# Editing a nanobody against a fungal kinesin light chain

The starting design was a nanobody set against a helical surface of kinesin light chain from an unclassified Pseudogymnoascus. Structures and binding effects alike came from computation rather than measurement.

Target: MANLAATWSQQGRYNKAEQLELQVLDLQKSVLGEKHPDTILAMANLAATYFVQQRYNEAEKLGVDVLSLYQEVLGDKHPDTISAREILMATYKKLGRYDEAKKLESQS

Starting nanobody: QVQLVESGGALVQPGGSLRLSCAASGFILSLQPMRWYRQAPGKEREWVAGMMGLAGFPSYEDSVKGRFTISRDDARNTVYLQMNSLKPEDTAVYYCNVYNGRDYWGQGTQVTVSS

The predicted pose of the binder on its target:
Amino acid sequence: MANLAATWSQQGRYNKAEQLELQVLDLQKSVLGEKHPDTILAMANLAATYFVQQRYNEAEKLGVDVLSLYQEVLGDKHPDTISAREILMATYKKLGRYDEAKKLESQS
Amino acid sequence: QVQLVESGGALVQPGGSLRLSCAASGFILSLQPMRWYRQAPGKEREWVAGMMGLAGFPSYEDSVKGRFTISRDDARNTVYLQMNSLKPEDTAVYYCNVYNGRDYWGQGTQVTVSS
Repeated sequence: MANLAATWSQQGRYNKAEQLELQVLDLQKSVLGEKHPDTILAMANLAATYFVQQRYNEAEKLGVDVLSLYQEVLGDKHPDTISAREILMATYKKLGRYDEAKKLESQS
Repeated sequence: QVQLVESGGALVQPGGSLRLSCAASGFILSLQPMRWYRQAPGKEREWVAGMMGLAGFPSYEDSVKGRFTISRDDARNTVYLQMNSLKPEDTAVYYCNVYNGRDYWGQGTQVTVSS
């Protein structure tokens, strides 16, 4: 009972995080545009939330775009690019796509 | 007004542990990426660890992976860096950083690893 209640509390927090992150993303796309670093950050935050919700297909789709945009805008060594790469690597591992995760790891 | 205050730096022996804290005010910590940087004497400031998203996904610089752990306490609006298996090369001033449209920095806390 305690473990299940803690799990439900955790999931409720992640659902609230998703809702807020979607609102932030929509606003930043309309105000700043899709390539603005703040907009890419909002996308990265949402991808991270999908990952912890165990929604790995959604995390992967967004994570590929986030990594590509961060590499273009901030470069490979920027902490946000590193974080985006690590989220995507973790996502591939959860999806059983180990060759794709290994490819990203060798590029770091 | 965004304000970051680091604490917990100390002198420790090699192999020791420390926990650094970064108390934040003037924004909601869980909405913003939080990062730890460090700067050793005569060296450039380098990124150490980060926490991204409301879910708090952690990331680490290679040399600290497995030894350092970033975490967050939303109720206290505080982010932590647990540092284990400390080495002399970890000696530096440690800075907390948050991005909120721009980068904000604390004043730093000194960590010295020496026998």

Numbering runs sequentially along each chain, with no antibody scheme. The nanobody's CDR2 lay across target residues including Ala44, Phe51 and Ile87, while Pro33 and Tyr99 met target Leu41. Its Arg35 and Lys65 formed salt bridges with target Asp80 and Glu86, and Trp47 rested on target Pro79 and Ile82.

Each candidate was compared with its parent, the best design up to that point.

## CDR1 and CDR3 near target Leu41

The first candidate carried P33R, replacing a proline that leaned on target Leu41. In the computational screen, it was predicted to strengthen binding, and it became the parent. Arg33 kept the Leu41 contact and added a salt bridge to target Asp80, though binder Met52 lost touch with Asp80 and Ser83. Arginine probably suited the spot by offering a greasy stem to the leucine and a positive tip to the acid.

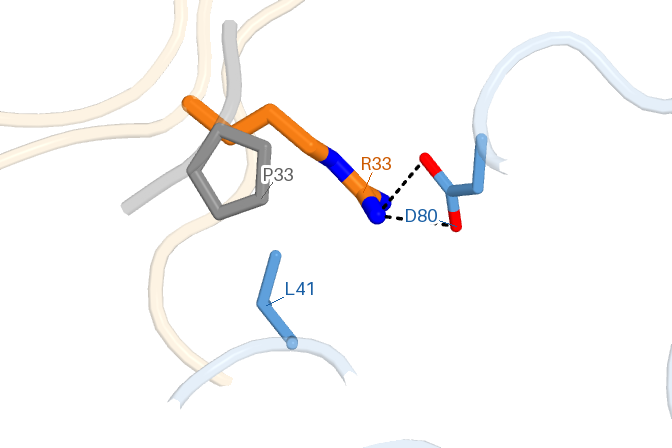
P33R beside target Leu41 and Asp80, with the old side chain gray, the new one orange and target residues blue. Throughout, dashed lines are the polar contacts of just the one model drawn; only those that persist from model to model count as bonds in the text.

S30K and Y99R came together. Ser30 had no steady partner, and Tyr99 only grazed target Asp38 in this model. The pair was expected to weaken binding greatly. The complex could not be placed with confidence, so no contacts explained the loss.

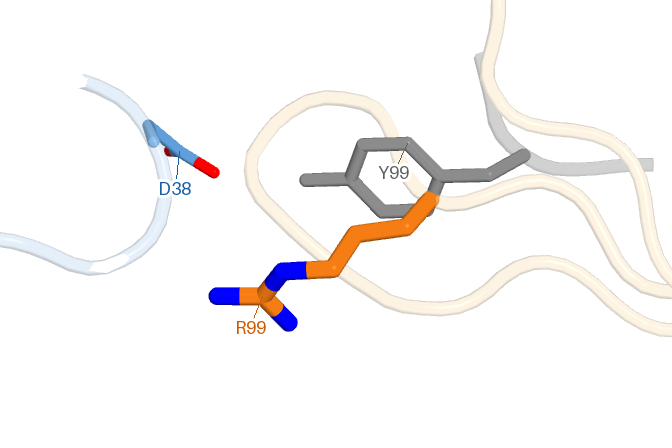
Y99R near target Asp38.

R33P with M52I replaced the arginine spanning target Leu41 and Asp80, and a methionine against target Ala44 and Asn45. The variant lost predicted affinity. Pro33 held only Leu41, while Ile52 merely brushed its surroundings. Giving up the salt bridge was a likely cost, leaving the effect of M52I unclear.

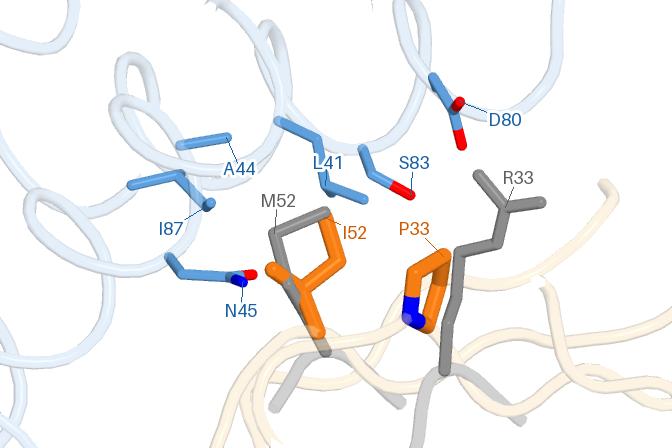
M52I and R33P with target Leu41, Ala44, Asn45, Asp80, Ser83 and Ile87.

## CDR2 and its neighbors

L29F changed a residue with no lasting target contact, and F57I changed a ring lying against target Phe51, Glu86, Ile87 and Ala90. The screen predicted stronger binding, and both edits were carried forward. Phe29 stayed off the target, Ile57 kept its predecessor's partners except Ala90, and binder Leu54 gained target Thr49. A smaller hydrophobic side chain may have let the loop settle, but neither edit was tried alone.

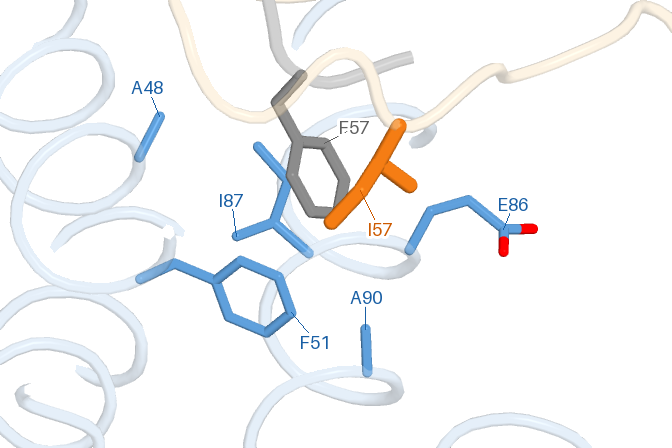
F57I among target Ala48, Phe51, Glu86, Ile87 and Ala90.

S59E replaced a serine tucked against target Ile82 and Ser83. It was expected to weaken binding sharply, and no reliable pose emerged. A longer, negative side chain may have been crowded here or repelled by target Glu86.

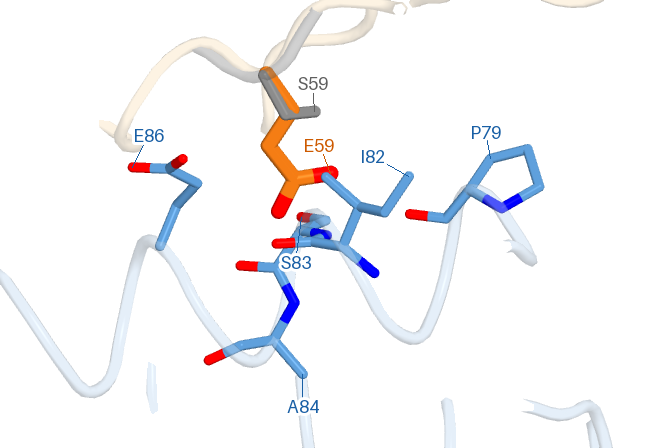
S59E laid onto the earlier design's pose, near target Pro79, Ile82, Ser83, Ala84 and Glu86.

A55V and Y99W enlarged an alanine touching target Ala48 and Phe51, and a tyrosine that hydrogen-bonded to target Asp38 while lying against it and Leu41. Modelled affinity fell steeply. Trp99 kept the hydrogen bond but lost the packing. Val55 met target Tyr14, Ala48 and Val52, while binder Leu54 moved toward target Ala17 and Glu21. Extra bulk at either position could have disturbed the fit.

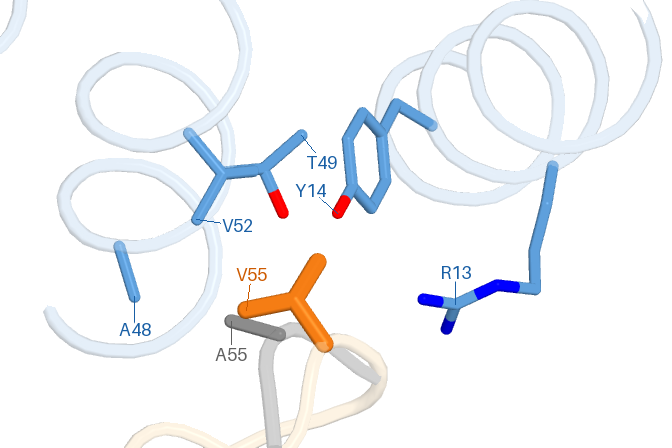
A55V with the old binder laid onto the new pose, near target Arg13, Tyr14, Ala48, Thr49 and Val52.

## Around target Asp38, Leu41 and Asp80

L31F and R33S replaced a leucine that skimmed target Ala17, Glu21 and Asn45, and the arginine on target Leu41 and Asp80. The screen predicted weaker binding. Phe31 settled against Ala17, but Ser33 held nothing steadily, and its lost contacts plausibly outweighed the new one.

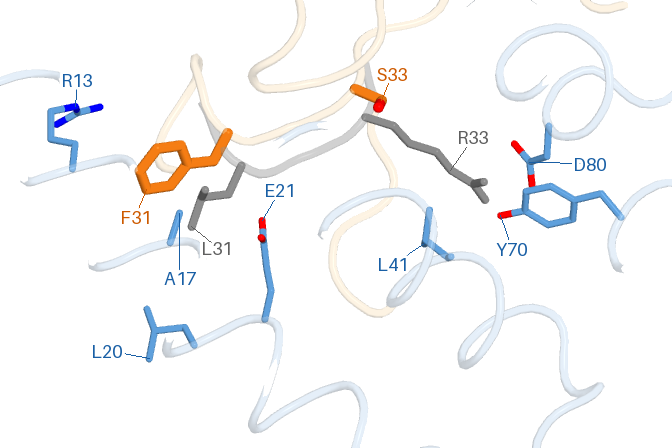
L31F and R33S with target Arg13, Ala17, Leu20, Glu21, Leu41, Tyr70 and Asp80.

R33Y and G53Y put tyrosines in place of that same arginine and a glycine lightly touching target Asn45. They were expected to weaken binding. Tyr33 lay against target Asp80 and Ser83 without a salt bridge, Tyr53 only grazed target Gln10, and binder Ala55 lost target Ala48. The rings apparently did not make up for what was lost.

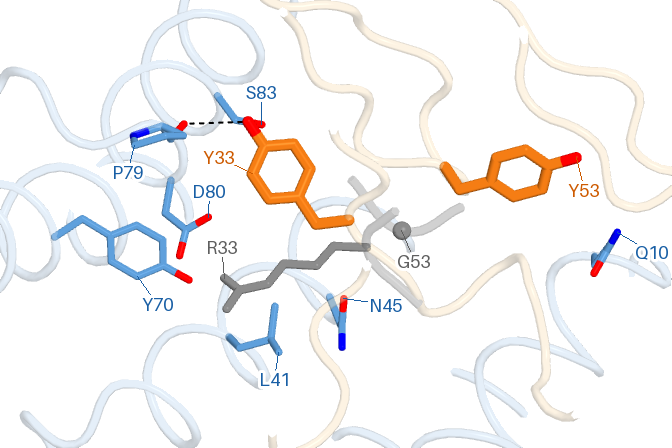
R33Y and G53Y with target Gln10, Leu41, Asn45, Tyr70, Pro79, Asp80 and Ser83.

Y99F removed just the hydroxyl from the tyrosine touching target Asp38 and Leu41. The variant lost much of its predicted affinity. Phe99 still met Leu41 but let go of Asp38, suggesting that the hydroxyl's hydrogen bond mattered greatly.

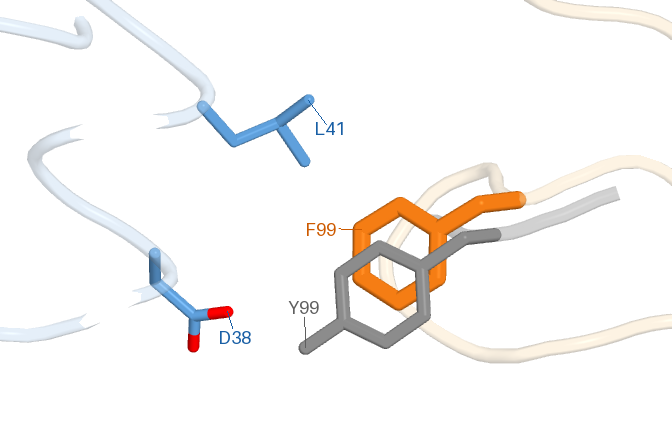
Y99F beside target Asp38 and Leu41.

Y99N swapped the same tyrosine for a small amide. The screen predicted much weaker binding. Asn99 found no steady partner. Although asparagine can donate hydrogen bonds, it was probably too short to reach.

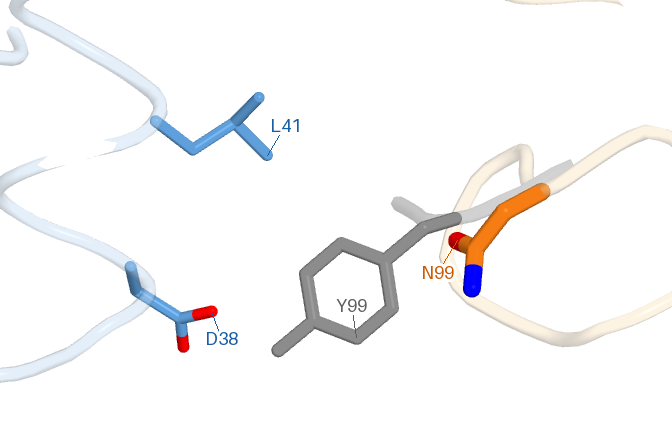
Y99N beside target Asp38 and Leu41.

R33H and G53R changed the arginine paired with target Asp80 and the glycine near target Asn45. Binding was expected to weaken. Arg53 formed a salt bridge with target Glu21 and lay along Asn45 and Ala48, but His33, shorter and usually neutral, had no stable contact. A salt bridge elsewhere seemed unable to replace the original.

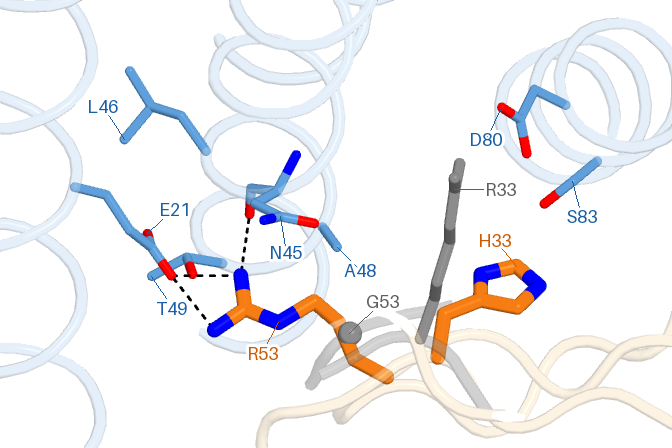
G53R and R33H with target Glu21, Asn45, Leu46, Ala48, Thr49, Asp80 and Ser83.

R33Y was then tried alone, again replacing the link to target Leu41 and Asp80. Computed affinity dropped heavily. Tyr33 touched only target Ser83, so an uncharged ring appeared to serve neither of the arginine's partners.

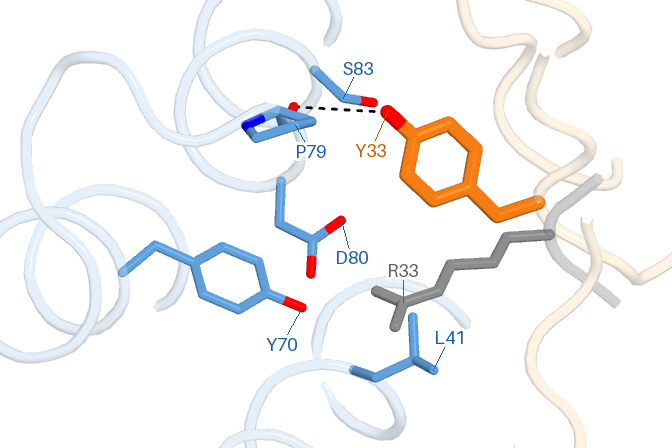
R33Y with target Leu41, Tyr70, Pro79, Asp80 and Ser83.

L31M and R33A altered the leucine loosely near target Ala17 and the arginine on target Leu41 and Asp80. The screen predicted a large loss in binding. Met31 nestled against target Ala17, Leu20 and Glu21, and binder Ser59 gained a hydrogen bond to target Ser83. Ala33 reached nothing, however, which was the likelier cause.

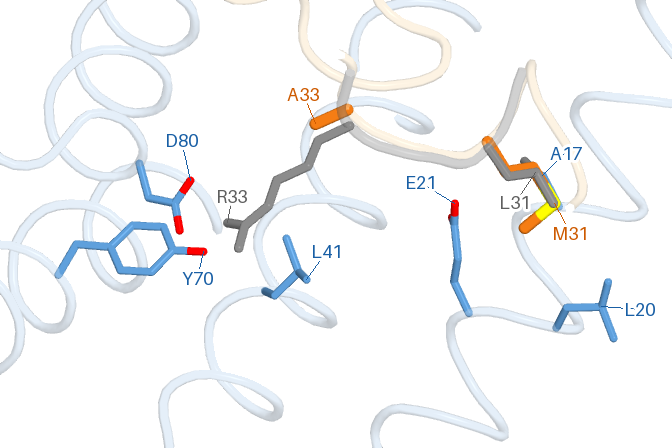
L31M and R33A with target Ala17, Leu20, Glu21, Leu41, Tyr70 and Asp80.

L31V and G53R replaced two residues that each brushed target Asn45. They were expected to leave binding about as it was, and the parent stayed. The pose shifted, neither new side chain held a steady contact, and binder Met52 picked up Asn45. The earlier bridge from Arg53 to target Glu21 did not reappear, suggesting it was not dependable.

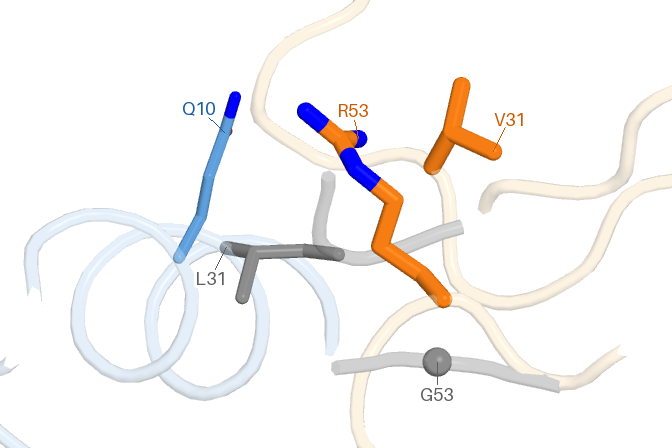
L31V and G53R with the old binder laid onto the new pose, near target Gln10.

R33L put a purely hydrophobic side chain where arginine had met target Leu41 and Asp80. The variant lost predicted affinity by a wide margin. Leu33 only skimmed target Asp80 and Ser83, so greasiness without reach and charge seemed insufficient.

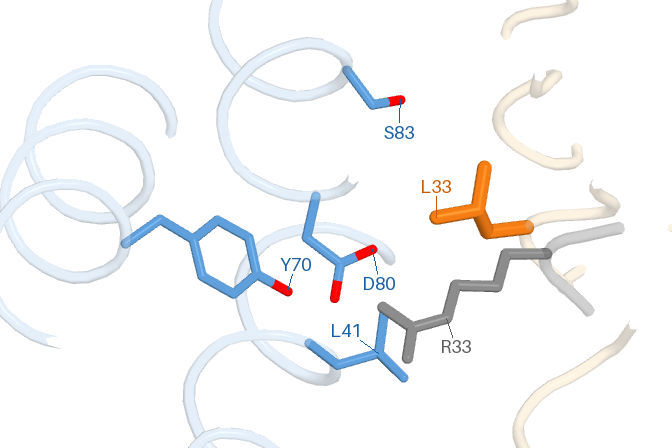
R33L with target Leu41, Tyr70, Asp80 and Ser83.

## The three loops along the target's helices

M52V shortened a methionine that now rested on target Leu41 and Ile87. The screen predicted stronger binding, making this candidate the parent. Val52 of the binder made only light contact with target Leu41, Asn45, Ala48, Ser83 and Ile87, so contacts did not explain the gain. A compact side chain may simply have been easier to accommodate.

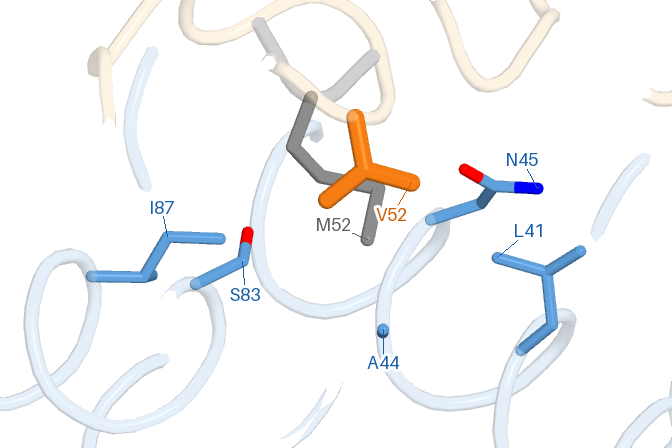
M52V among target Leu41, Ala44, Asn45, Ser83 and Ile87.

Y99N was tried on this parent, where Tyr99 still engaged target Asp38 and Leu41. It was expected to weaken binding greatly. Asn99 just grazed Leu41 and made no hydrogen bond to Asp38, again pointing to a lack of reach.

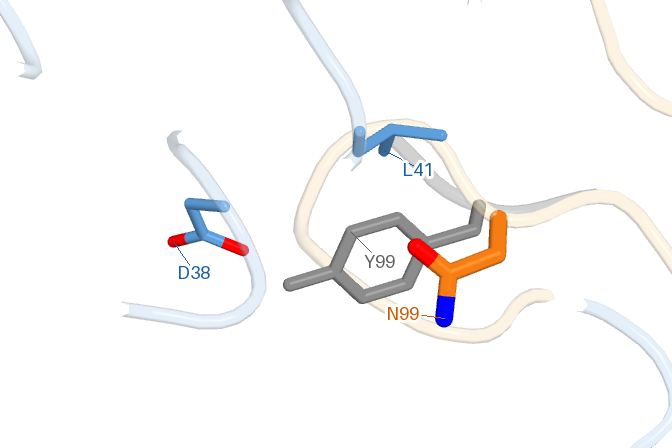
Y99N in the M52V background, beside target Asp38 and Leu41.

L31V and P58G trimmed the leucine skimming target Ala17, Glu21 and Asn45, and a proline at the edge of target Glu86. The variant gained predicted affinity, and both edits were kept. Val31 and Gly58 hardly engaged the target, but binder Gln32 now lay against target Leu41 and Asn45, with a backbone hydrogen bond to the latter. A smaller neighbor or a more flexible CDR2 may have allowed this, though neither edit was isolated.

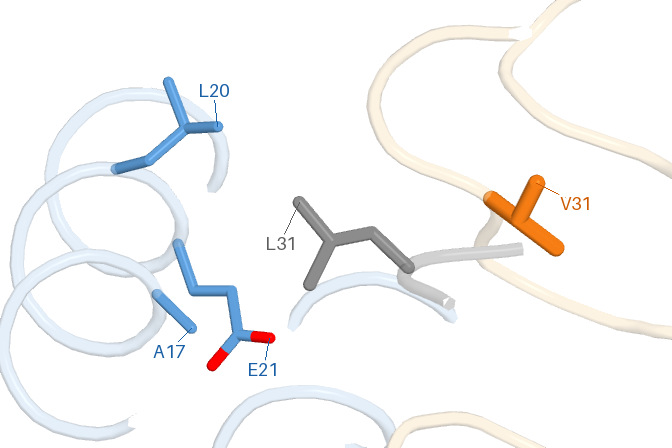
L31V near target Ala17, Leu20 and Glu21.

## The interface as a whole

The best design combined L29F, L31V, P33R, M52V, F57I and P58G. It was predicted to bind far better than the start, with a confidently modelled interface.

Final nanobody: QVQLVESGGALVQPGGSLRLSCAASGFIFSVQRMRWYRQAPGKEREWVAGMVGLAGIGSYEDSVKGRFTISRDDARNTVYLQMNSLKPEDTAVYYCNVYNGRDYWGQGTQVTVSS

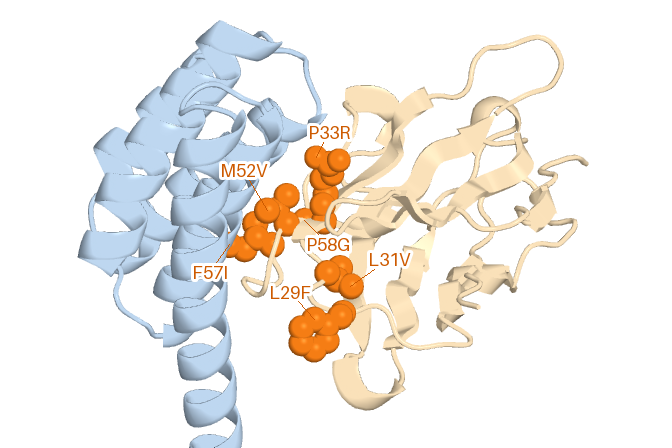
The final complex, with the target pale blue, the binder pale orange and side chains that differ from the start as orange spheres.

The predictions favored long side chains that could both touch target Leu41 and bond to a nearby acid. At binder position 33 that meant arginine, joining Arg35 on target Asp80. At position 99 it meant tyrosine, with its ring on Leu41 and its hydroxyl on target Asp38. Every candidate that gave up either one fared worse, even when it gained contacts elsewhere.

In CDR2, the predictions favored modest hydrophobic residues: valine at binder position 52 near target Leu41 and Ala44, and Leu54, Ala55 and Ile57 across the patch around target Tyr14, Phe51 and Ile87. The binder's Gln32 on target Asn45, Trp47 on target Pro79 and Ile82, and Lys65 on target Glu86 completed the interface. Position 59 did best with its small serine, and the models argued against glutamate there. They also showed no benefit from candidates with added bulk at binder positions 31, 53 or 55, although those edits always came paired with others.